Mutations in a minibinder modelled against a short-chain dehydrogenase

The target is a short-chain dehydrogenase, and the sequence used may represent one domain of the protein. The site lies mainly near its C-terminus, where a short strand leads into helices rich in hydrophobic side chains, with charged residues around the margin.

Target sequence: MDKKVAVLTGGTSGIGMQTALALKDAGYTVYELSRRAQGVEGLNHLVADVTDEAAVKNAVDEIIEREGRIDVLVNNAGFGISGAVEFTKTEDAKRLFDTNFFGMVNMNRAVIPVMREAGRGRIVNIGSVAGQIPIPFQTYYSAAKAATNSYTMALANELRPYGVTVCAVQPGDIKTGFTKAREKSIDGDDIYGGRIGRSVARMEHDEQTGMEPSIAGRFIADVAMKKKVSPIYTIGASYSFLTFLTRFMSRKTMNKIIGSIYAK

Starting minibinder sequence: MEFDEEELIKMFVELFKLLKELDSDKDVDIIVLEDDKFYKGDKTKKKVKKIFEKVKKEFPDFKEFLEELEKYML

Co-folded model of the target and the binder:
């Protein structure tokens, strides 16, 4: 029994679930970690909050006790906050970072010793195009995903000699079914001339008309299984194009383009 | 490049809008950017070409600039 083992966070819905299912279909024994009491049929489920470092260590230790290996880690757990910075509590911004960034840190700290000692492993951090194309009224989410990119590139260099590779995948807008995608607020919209509400409505429309999660999930699984990886992948025509433009358009011009789209 | 900034922004917003329609088009292969290189299928290349032709017609002052950008995506 030499099946490869994949661990994924936030695997009960959306692209996390679709990534986990694609890895299972490719022959992996797949564990998904989430706060939910019940997992997804066909996947091994462990209850763990990624912000709880002890719970993460316990879950990883259980997987190792059962399987003896971890070959792939996909850091996907996270949530969004949309609204004006002025009217978003600092505690909520910190909580977003605790999940979206430090949850990844907790998982990596638990899994890296296992992969390094084995001389093999792949870590895929689920970023967002917002990390490279900052989105107004998603300022904290954008910042956390930018931190993910910087962290990924630095960690890839740290682990290179030990056969452990690290990369990020930046999805654009993904069609999410009934899964809660963001905590949304239009507090202060009267002060902001209705711009917060228009931006949140645009974000909701973009999510509803975005890429199917199964398409994104299969691509992420393919990246997890590739022999060689690049540091960062962007998926989707529109955001791949905007990301490409950042290479030779000024920051001022790019910021005006983004503002024209999301903060009229 | 010396363009009217307001027209440049309008042109990029329109191009972004049209490219976004590809992201939900079931007849189009996924577009991926890896290390400044686009990966796409032949059906996708044809649709990208059509989108650039539309934008060149709407924004003729940007024709040569758009032809340069199009080369990177094809």
């Amino acid at each position: 029994m030499d099946k490869k083992v994949a661990v994924l966070t936030g695997g009960t819905s959306g692209i996390g679930m679709q990534t986990a299912l694609a890895l299972k279909d490719a022959g992996y024994t797949v564990y998904e970690l989430s706060r939910r009491a019940q997992g997804v049929e066909g996947l091994n489920h462990l209850v763990a909050d990624v912000t709880d470092e002890a719970a993460v260590k316990n879950a990883v230790d259980e997987i190792i006790e059962r399987e003896g290996r971890i070959d792939v880690l996909v850091n996907n757990a996270g949530f969004g906050i949309s609204g004006a910075v002025e009217f978003t509590k600092t505690e909520d911004a910190k909580r977003l970072f605790d999940t979206n960034f430090f949850g990844m840190v907790n998982m990596n700290r638990a899994v890296i010793p296992v992969m390094r000692e084995a001389g093999r492993g792949r870590i895929v951090n689920i970023g967002s195009v917002a990390g490279q194309i900052p989105i107004p009224f998603q300022t904290y989410y954008s910042a956390a995903k930018a931190a993910t990119n910087s962290y990924t590139m630095a960690l890839a260099n740290e682990l290179r000699p030990y056969g452990v590779t690290v990369c990020a995948v930046q999805p654009g807008d993904i069609k999410t079914g009934f899964t809660k995608a963001r905590e949304k607020s239009i507090d202060g919209d009267d002060i902001y001339g209705g711009r917060i509400g228009r931006s949140v409505a645009r974000m909701e429309h973009d999510e509803q008309t975005g890429m199917e999660p199964s398409i994104a999930g299969r691509f992420i699984a393919d990246v997890a299984m590739k022999k060689k990886v690049s540091p960062i992948y962007t998926i989707g025509a529109s955001y791949s194009f905007l990301t490409f433009l950042t290479r030779f358009m000024s920051r001022k011009t790019m910021n005006k383009i983004i503002g024209s789209i999301y903060a009229k | 490049m010396e363009f009217d900034e307001e027209e440049l922004i309008k042109m990029f917003v329109e191009l972004f809008k049209l490219l976004k329609e590809l992201d939900s088009d079931k007849d189009v292969d996924i577009i991926v950017l890896e290390d400044d290189k686009f990966y796409k299928g032949d059906k996708t290349k044809k649709k990208v070409k059509k989108i650039f032709e539309k934008v060149k017609k709407e924004f003729p002052d940007f024709k040569e600039f758009l032809e340069e950008l199009e080369k990177y995506m094809l």

Every structure and outcome here reflects how a predictive model sees the interface, and none is a laboratory measurement. The binder has 74 residues and carries all the mutations; residues with higher numbers belong to the target. Each candidate is made from, and compared with, the best design so far, called the working design.

The first candidate carries p.Glu34Gln in the binder's first strand, where the glutamate lies against target Ser230 and Tyr233 and hydrogen-bonds to both. Computed binding goes up, and the mutation is kept. Gln34 still touches both residues but hydrogen-bonds only to Ser230, while binder Asp23 gains a hydrogen bond to the backbone of Ser238. A neutral amide may be easier than a carboxylate to bury partly against these uncharged partners.

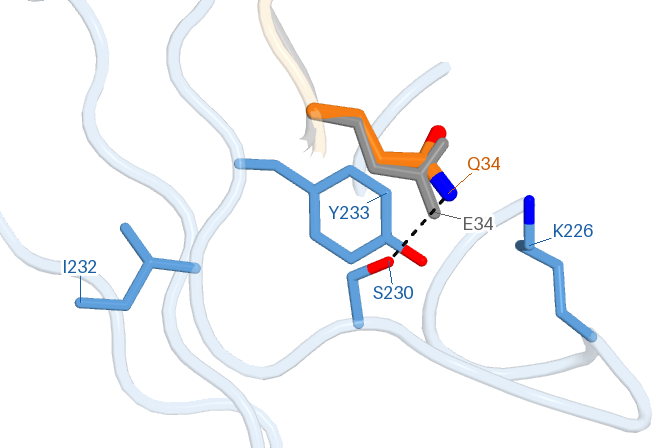
The p.Glu34Gln site, with the old side chain in gray, the new one in orange, and target Lys226, Ser230, Ile232 and Tyr233 in blue. Dashes in these pictures mark polar contacts in a single prediction; a bond that most other predictions lack is treated as absent in the text.

Next, p.Leu33Lys is paired with p.Asp35Thr. Leu33, in the first strand, makes a backbone hydrogen bond with target Thr234 and rests against Ser240, Thr243 and Phe244; Asp35, in the following loop, hydrogen-bonds to Ser230. The calculation strongly disfavors the pair, which is dropped. The binder can no longer be placed reliably. A charge in the leucine's partly hydrophobic niche is a plausible cause, although the threonine may contribute.

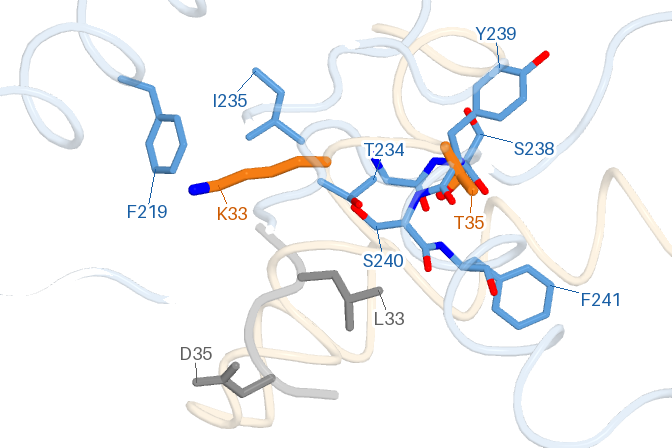
Mutations p.Leu33Lys and p.Asp35Thr, overlaid on the earlier design's pose near target Thr234, Ile235, Ser240 and Phe241.

In the same loop, p.Asp36Ile replaces an aspartate that forms a salt bridge with target Arg247. Computed binding falls sharply, and Asp36 stays. No dependable arrangement of the complex emerges, so contacts cannot explain the result. Isoleucine cannot form the salt bridge, but the greater difficulty may be fitting a hydrophobic, beta-branched residue into a short turn between strands.

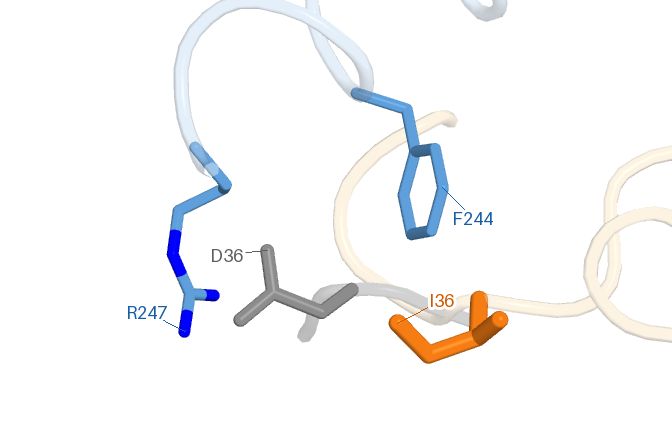
Mutation p.Asp36Ile, overlaid on the earlier design's pose beside target Phe244 and Arg247.

The mutation p.Phe16Tyr adds a hydroxyl to a ring in the binder's first helix that sits among target Ser238, Tyr239, Leu242 and Ile261. Computed binding is essentially unchanged, and the mutation is not adopted. Tyr16 keeps those neighbors and hydrogen-bonds to Tyr262, while binder Lys20 gains a hydrogen bond to the backbone of Asp206. The new bonds may only repay the cost of removing water from the polar groups.

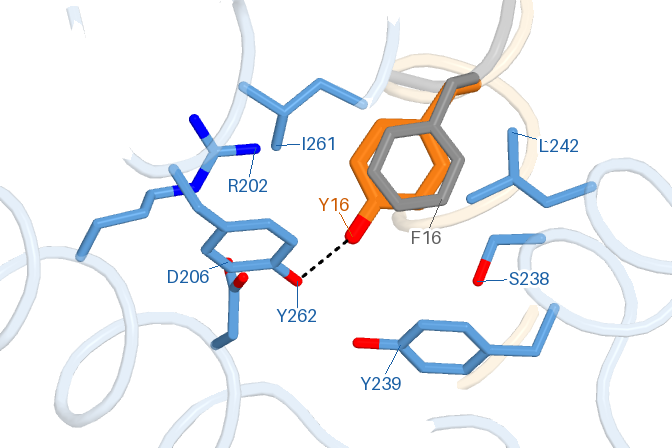
Mutation p.Phe16Tyr among target Ser238, Tyr239, Leu242, Ile261 and Tyr262.

Another candidate combines p.Phe16Leu with p.Asp36Ser, replacing both that ring and the aspartate paired with target Arg247. The calculation shows no clear preference, so the working design stands. Leu16 reaches only Ser238 and Leu242, and Ser36 hydrogen-bonds to Arg247. Binder Lys20 gains the bond to Asp206, whereas Asp23 loses its hydrogen bonds to Ser238. Apparently neither the aromatic ring nor the salt bridge is indispensable.

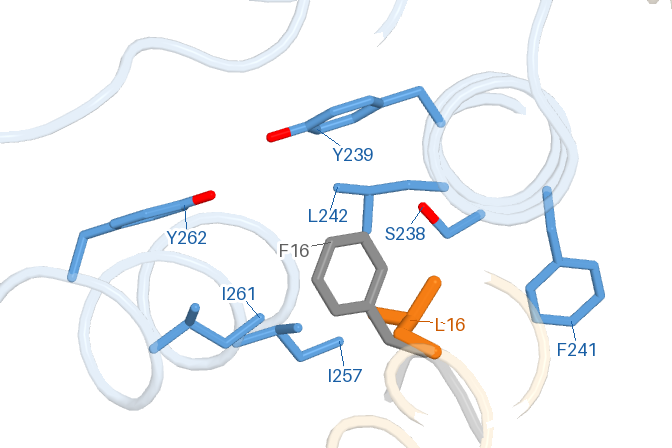
Mutation p.Phe16Leu with target Ser238, Tyr239, Leu242 and Ile261.

The mutations p.Phe12Leu and p.Lys26Pro come together. Phe12, in the first helix, contacts target Phe241, Leu245, Met249 and Ile257, while loop residue Lys26 only grazes Glu212. This candidate is favored by the calculation and becomes the working design. Leu12 keeps the hydrophobic partners except Met249, which binder Phe65 now meets, and Lys20 bonds to the Asp206 backbone. Pro26 makes no persistent target contact. The smaller leucine may let the helices settle better, or proline may stiffen the loop; the effects are not separated.

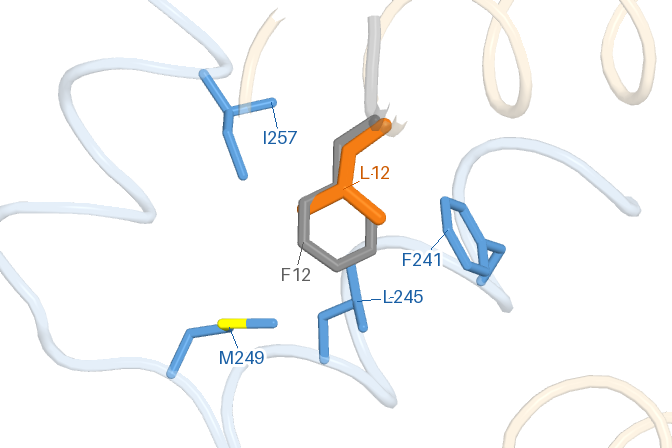
Mutation p.Phe12Leu facing target Phe241, Leu245, Met249 and Ile257.

Now p.Phe16Tyr returns alongside p.Ile30Glu. Phe16 occupies its patch around target Leu242 and Ile261, and loop residue Ile30 lies against Met211, Ile215, Phe219 and Ile235. Computed binding goes down steeply, and neither mutation is retained. Tyr16 again bonds to Tyr262, and Glu30 touches only Ile215 and Ile235. Binder Leu12 loses contact with Phe241, and Val32 with Ile235. Because the tyrosine alone is neutral in an earlier background, the likelier cause is a carboxylate pressed against a nonpolar surface.

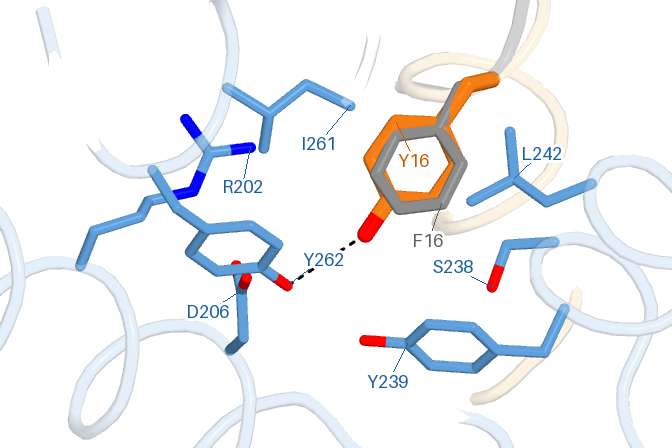
Mutation p.Phe16Tyr near target Ser238, Leu242, Ile261 and Tyr262.

Within the first helix, p.Glu5Asp is joined by the reversion p.Leu12Phe. Glu5 forms a salt bridge with target Lys256 and a hydrogen bond with Thr253; Leu12 touches Phe241, Leu245 and Ile257. The pair is heavily disfavored by the calculation and set aside. Asp5 scarcely reaches either partner, and Phe12 regains Met249 as binder Phe65 loses it. The shorter acid probably weakens a polar anchor, and the restored ring may add to the loss.

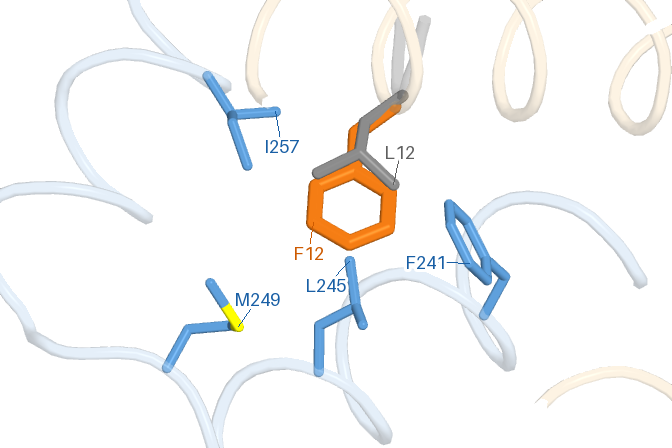
Mutation p.Leu12Phe with target Phe241, Leu245, Met249 and Ile257.

The mutation p.Val13Trp enlarges a first-helix residue that rests on target Ile261. A large drop in computed binding follows, and valine remains. Trp13 touches Arg202 as well as Ile261, but along the helix Glu5 loses its bond to Thr253, Leu12 leaves Ile257, and Phe16 leaves Ile261. The bulky indole seems to wedge its neighbors away from the target.

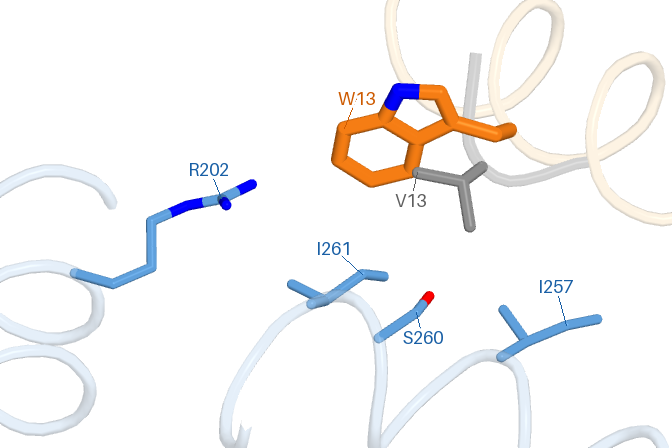
Mutation p.Val13Trp beside target Arg202, Ile257, Ser260 and Ile261.

The next candidate contains p.Ile31Val and p.Tyr72Arg. Loop residue Ile31 makes a backbone hydrogen bond with target Gly236 and touches Ala237, while Tyr72, in the third helix, leans on Phe244. Computed binding rises, and both mutations are carried forward. Val31 and Arg72 make the same contacts as their predecessors, leaving the gain unexplained. Valine can offer the same backbone bond, and arginine can lie along an aromatic ring, but neither can be credited individually.

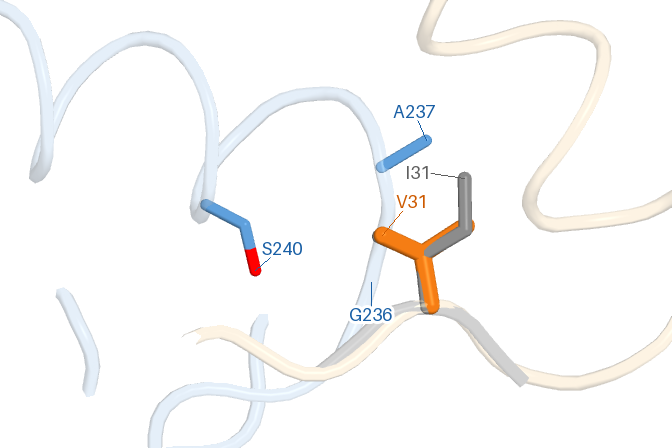
Mutation p.Ile31Val near target Gly236, Ala237 and Ser240.

With p.Leu15Arg and p.Phe65Ile, the first and third helices change together. Leu15 contacts target Phe241, and Phe65 contacts Met249. The calculation strongly disfavors this candidate, which is discarded. It yields no reliable binding geometry. Arginine may bring charge into the hydrophobic cluster around Phe241, and isoleucine may disturb packing between the binder's helices.

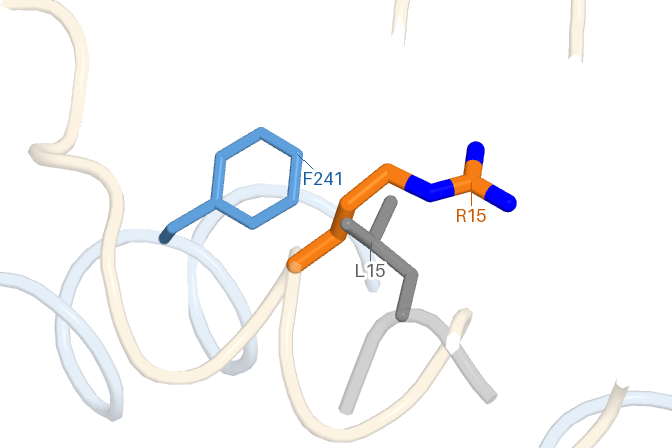
Mutation p.Leu15Arg beside target Phe241.

Another pairing is p.Ser24Ala with p.Gln34Pro. Ser24, in the first helix, brushes target Thr209 and Gly210; Gln34 hydrogen-bonds to Ser230 and lies against Tyr233. Computed binding goes far down, leaving the working design as it is. Ala24 remains peripheral, and Pro34 has no lasting target contact. Packing shifts elsewhere, with binder Val32 gaining Tyr233 and Ile30 losing Ile235, among other changes. Proline is the likelier cause, since it removes the polar side chain and can distort a strand, though it is not tested alone.

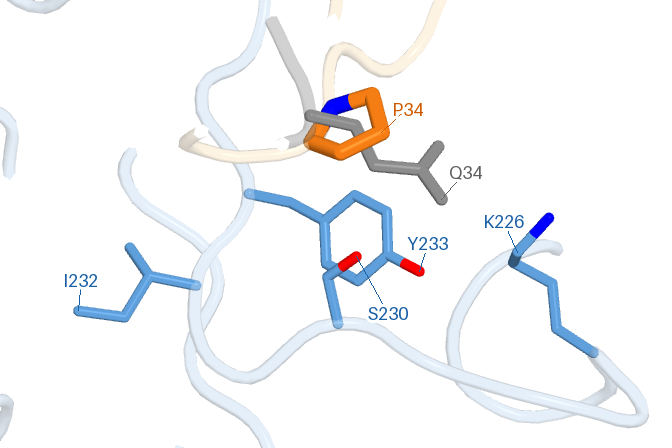
Mutation p.Gln34Pro with target Lys226, Ser230, Ile232 and Tyr233.

The mutation p.Leu19Phe alters a first-helix residue lying on target Ala237, Ser238 and Phe241. Computed binding holds about level, and leucine is retained. Phe19 meets the same residues, while binder Leu12 loses contact with Phe241. There appears to be room for a ring here, but no net benefit.

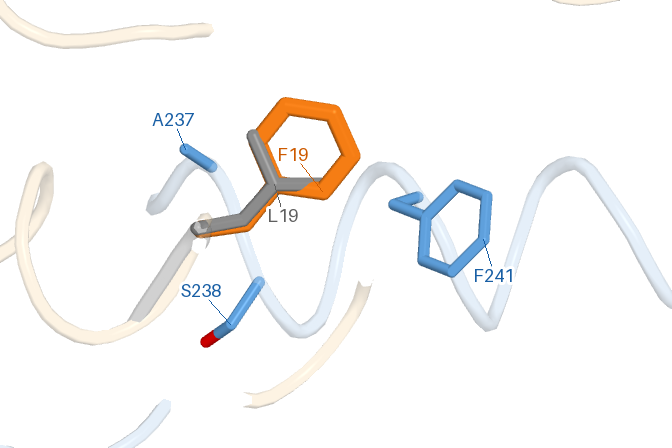
Mutation p.Leu19Phe against target Ala237, Ser238 and Phe241.

The loops flanking the first strand receive p.Ile30Pro and p.Asp36Gly. Ile30 covers target Met211, Ile215, Phe219 and Ile235, and Asp36 forms the salt bridge with Arg247. The calculation favors the combination, which becomes the working design. Pro30 touches only Ile215 and Ile235, Gly36 merely skims Phe244 and Arg247, and binder Met73 gains contact with Ala237 as Leu22 loses it. Since direct contact at the mutated positions shrinks, the benefit may lie in backbone shape: proline restrains a loop while remaining nonpolar, and glycine readily adopts turn conformations. Either or both could be responsible.

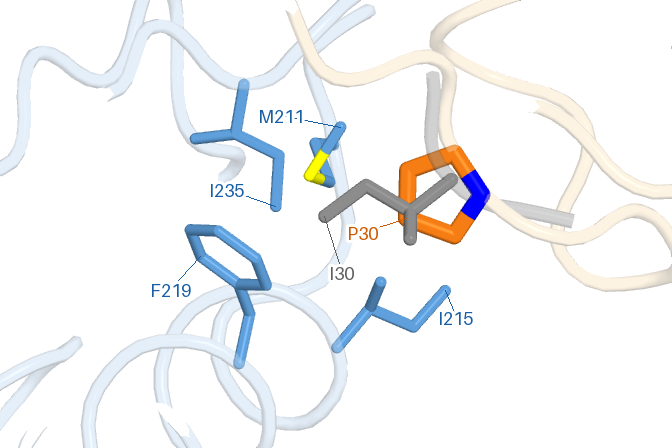
Mutation p.Ile30Pro with target Met211, Ile215, Phe219 and Ile235.

On this background, p.Leu19Phe is combined with p.Tyr39Lys. Leu19 still lies on target Ala237, Ser238 and Phe241, whereas Tyr39, in the second strand, has no consistent target partner. Little changes in computed binding, and neither mutation is taken up. Phe19 keeps the leucine's contacts, and Lys39 does not engage the target. Gains elsewhere (Leu22 with Ala237, Arg72 with Phe248) may offset losses (Leu69 with Phe241, Met73 with Ala237).

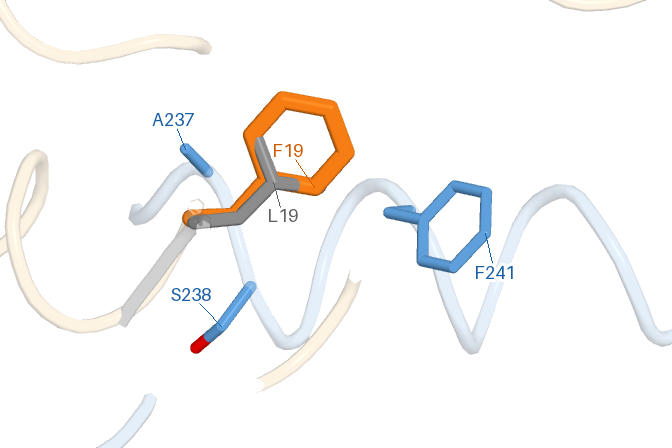
Mutation p.Leu19Phe near target Ala237, Ser238 and Phe241.

The mutations p.Leu33Tyr and p.Phe38Trp enlarge residues in the first and second strands. Leu33 hydrogen-bonds through its backbone to target Thr234 and Ser240 and nestles against Ser240, Thr243 and Phe244; Phe38 contacts Ser240, Phe241 and Phe244. Computed binding drops greatly, and the pair is rejected. Tyr33 gains a hydrogen bond to Arg247 but loses the one to Ser240, and Trp38 does not reach Phe241. Binder Met73 also leaves Ala237 and Phe241, and Glu5 loses its bond to Thr253. One or both larger rings probably crowd a closely fitted region.

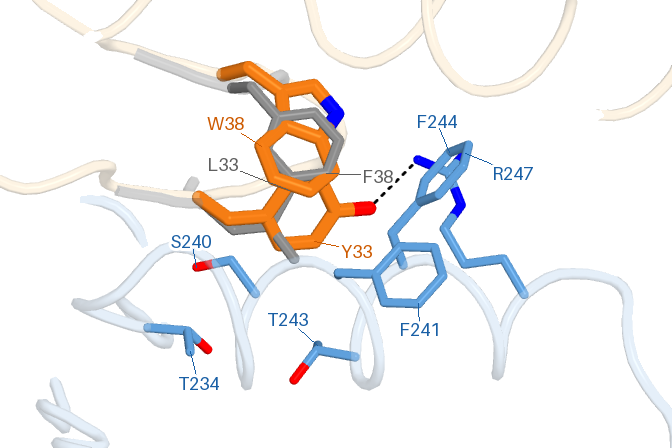
Mutations p.Leu33Tyr and p.Phe38Trp among target Thr234, Ser240, Phe241, Thr243, Phe244 and Arg247.

The best design overall carries p.Phe12Leu, p.Lys26Pro, p.Ile30Pro, p.Ile31Val, p.Glu34Gln, p.Asp36Gly and p.Tyr72Arg. Its computed binding is far above that of the starting design, and its interface is predicted with confidence.

Final sequence: MEFDEEELIKMLVELFKLLKELDSDPDVDPVVLQDGKFYKGDKTKKKVKKIFEKVKKEFPDFKEFLEELEKRML

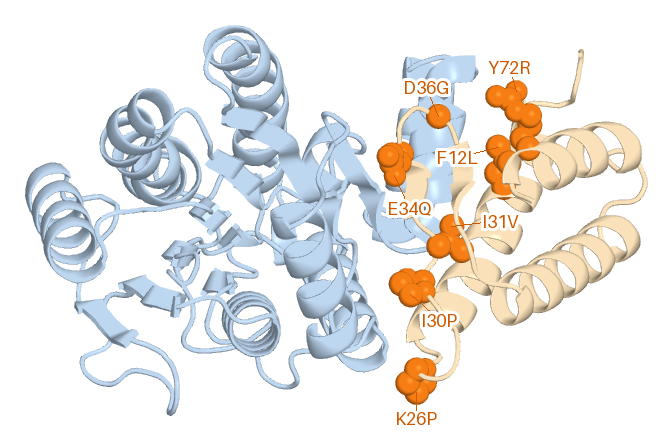
The whole final complex, with the target in pale blue, the binder in pale orange, and side chains that differ from the start as orange spheres.

Against this target, the predictions favor a closely fitted hydrophobic face. Binder Ile9, Leu12, Val13, Leu15, Phe16 and Leu19 cover the surface around target Phe241, Leu242, Leu245, Ile257 and Ile261, while Leu33, Phe38, Phe65, Leu69, Arg72 and Met73 extend the cover across Phe241, Phe244 and Met249. Position 16 tolerates tyrosine or leucine, and position 19 phenylalanine, without clear gain. The backbones of Val31 and Leu33 pair with target Gly236 and Thr234. Around these, the favored design has a long acidic side chain at position 5 for Lys256, lysine at 20 for Asp173, aspartate at 23 for Ala237 and Ser238, and a neutral amide at 34 for Ser230. In the loops, the predictions favor combinations containing proline at 26 and 30 and glycine at 36, even without the Arg247 salt bridge.

The predictions disfavor tryptophan at binder position 13 and isoleucine at 36. With less certainty, because the evidence comes from paired mutations, they also argue against charge at 15, 30 or 33, a shorter acid at 5, a return to phenylalanine at 12, proline at 34, and larger aromatic side chains at 33 and 38.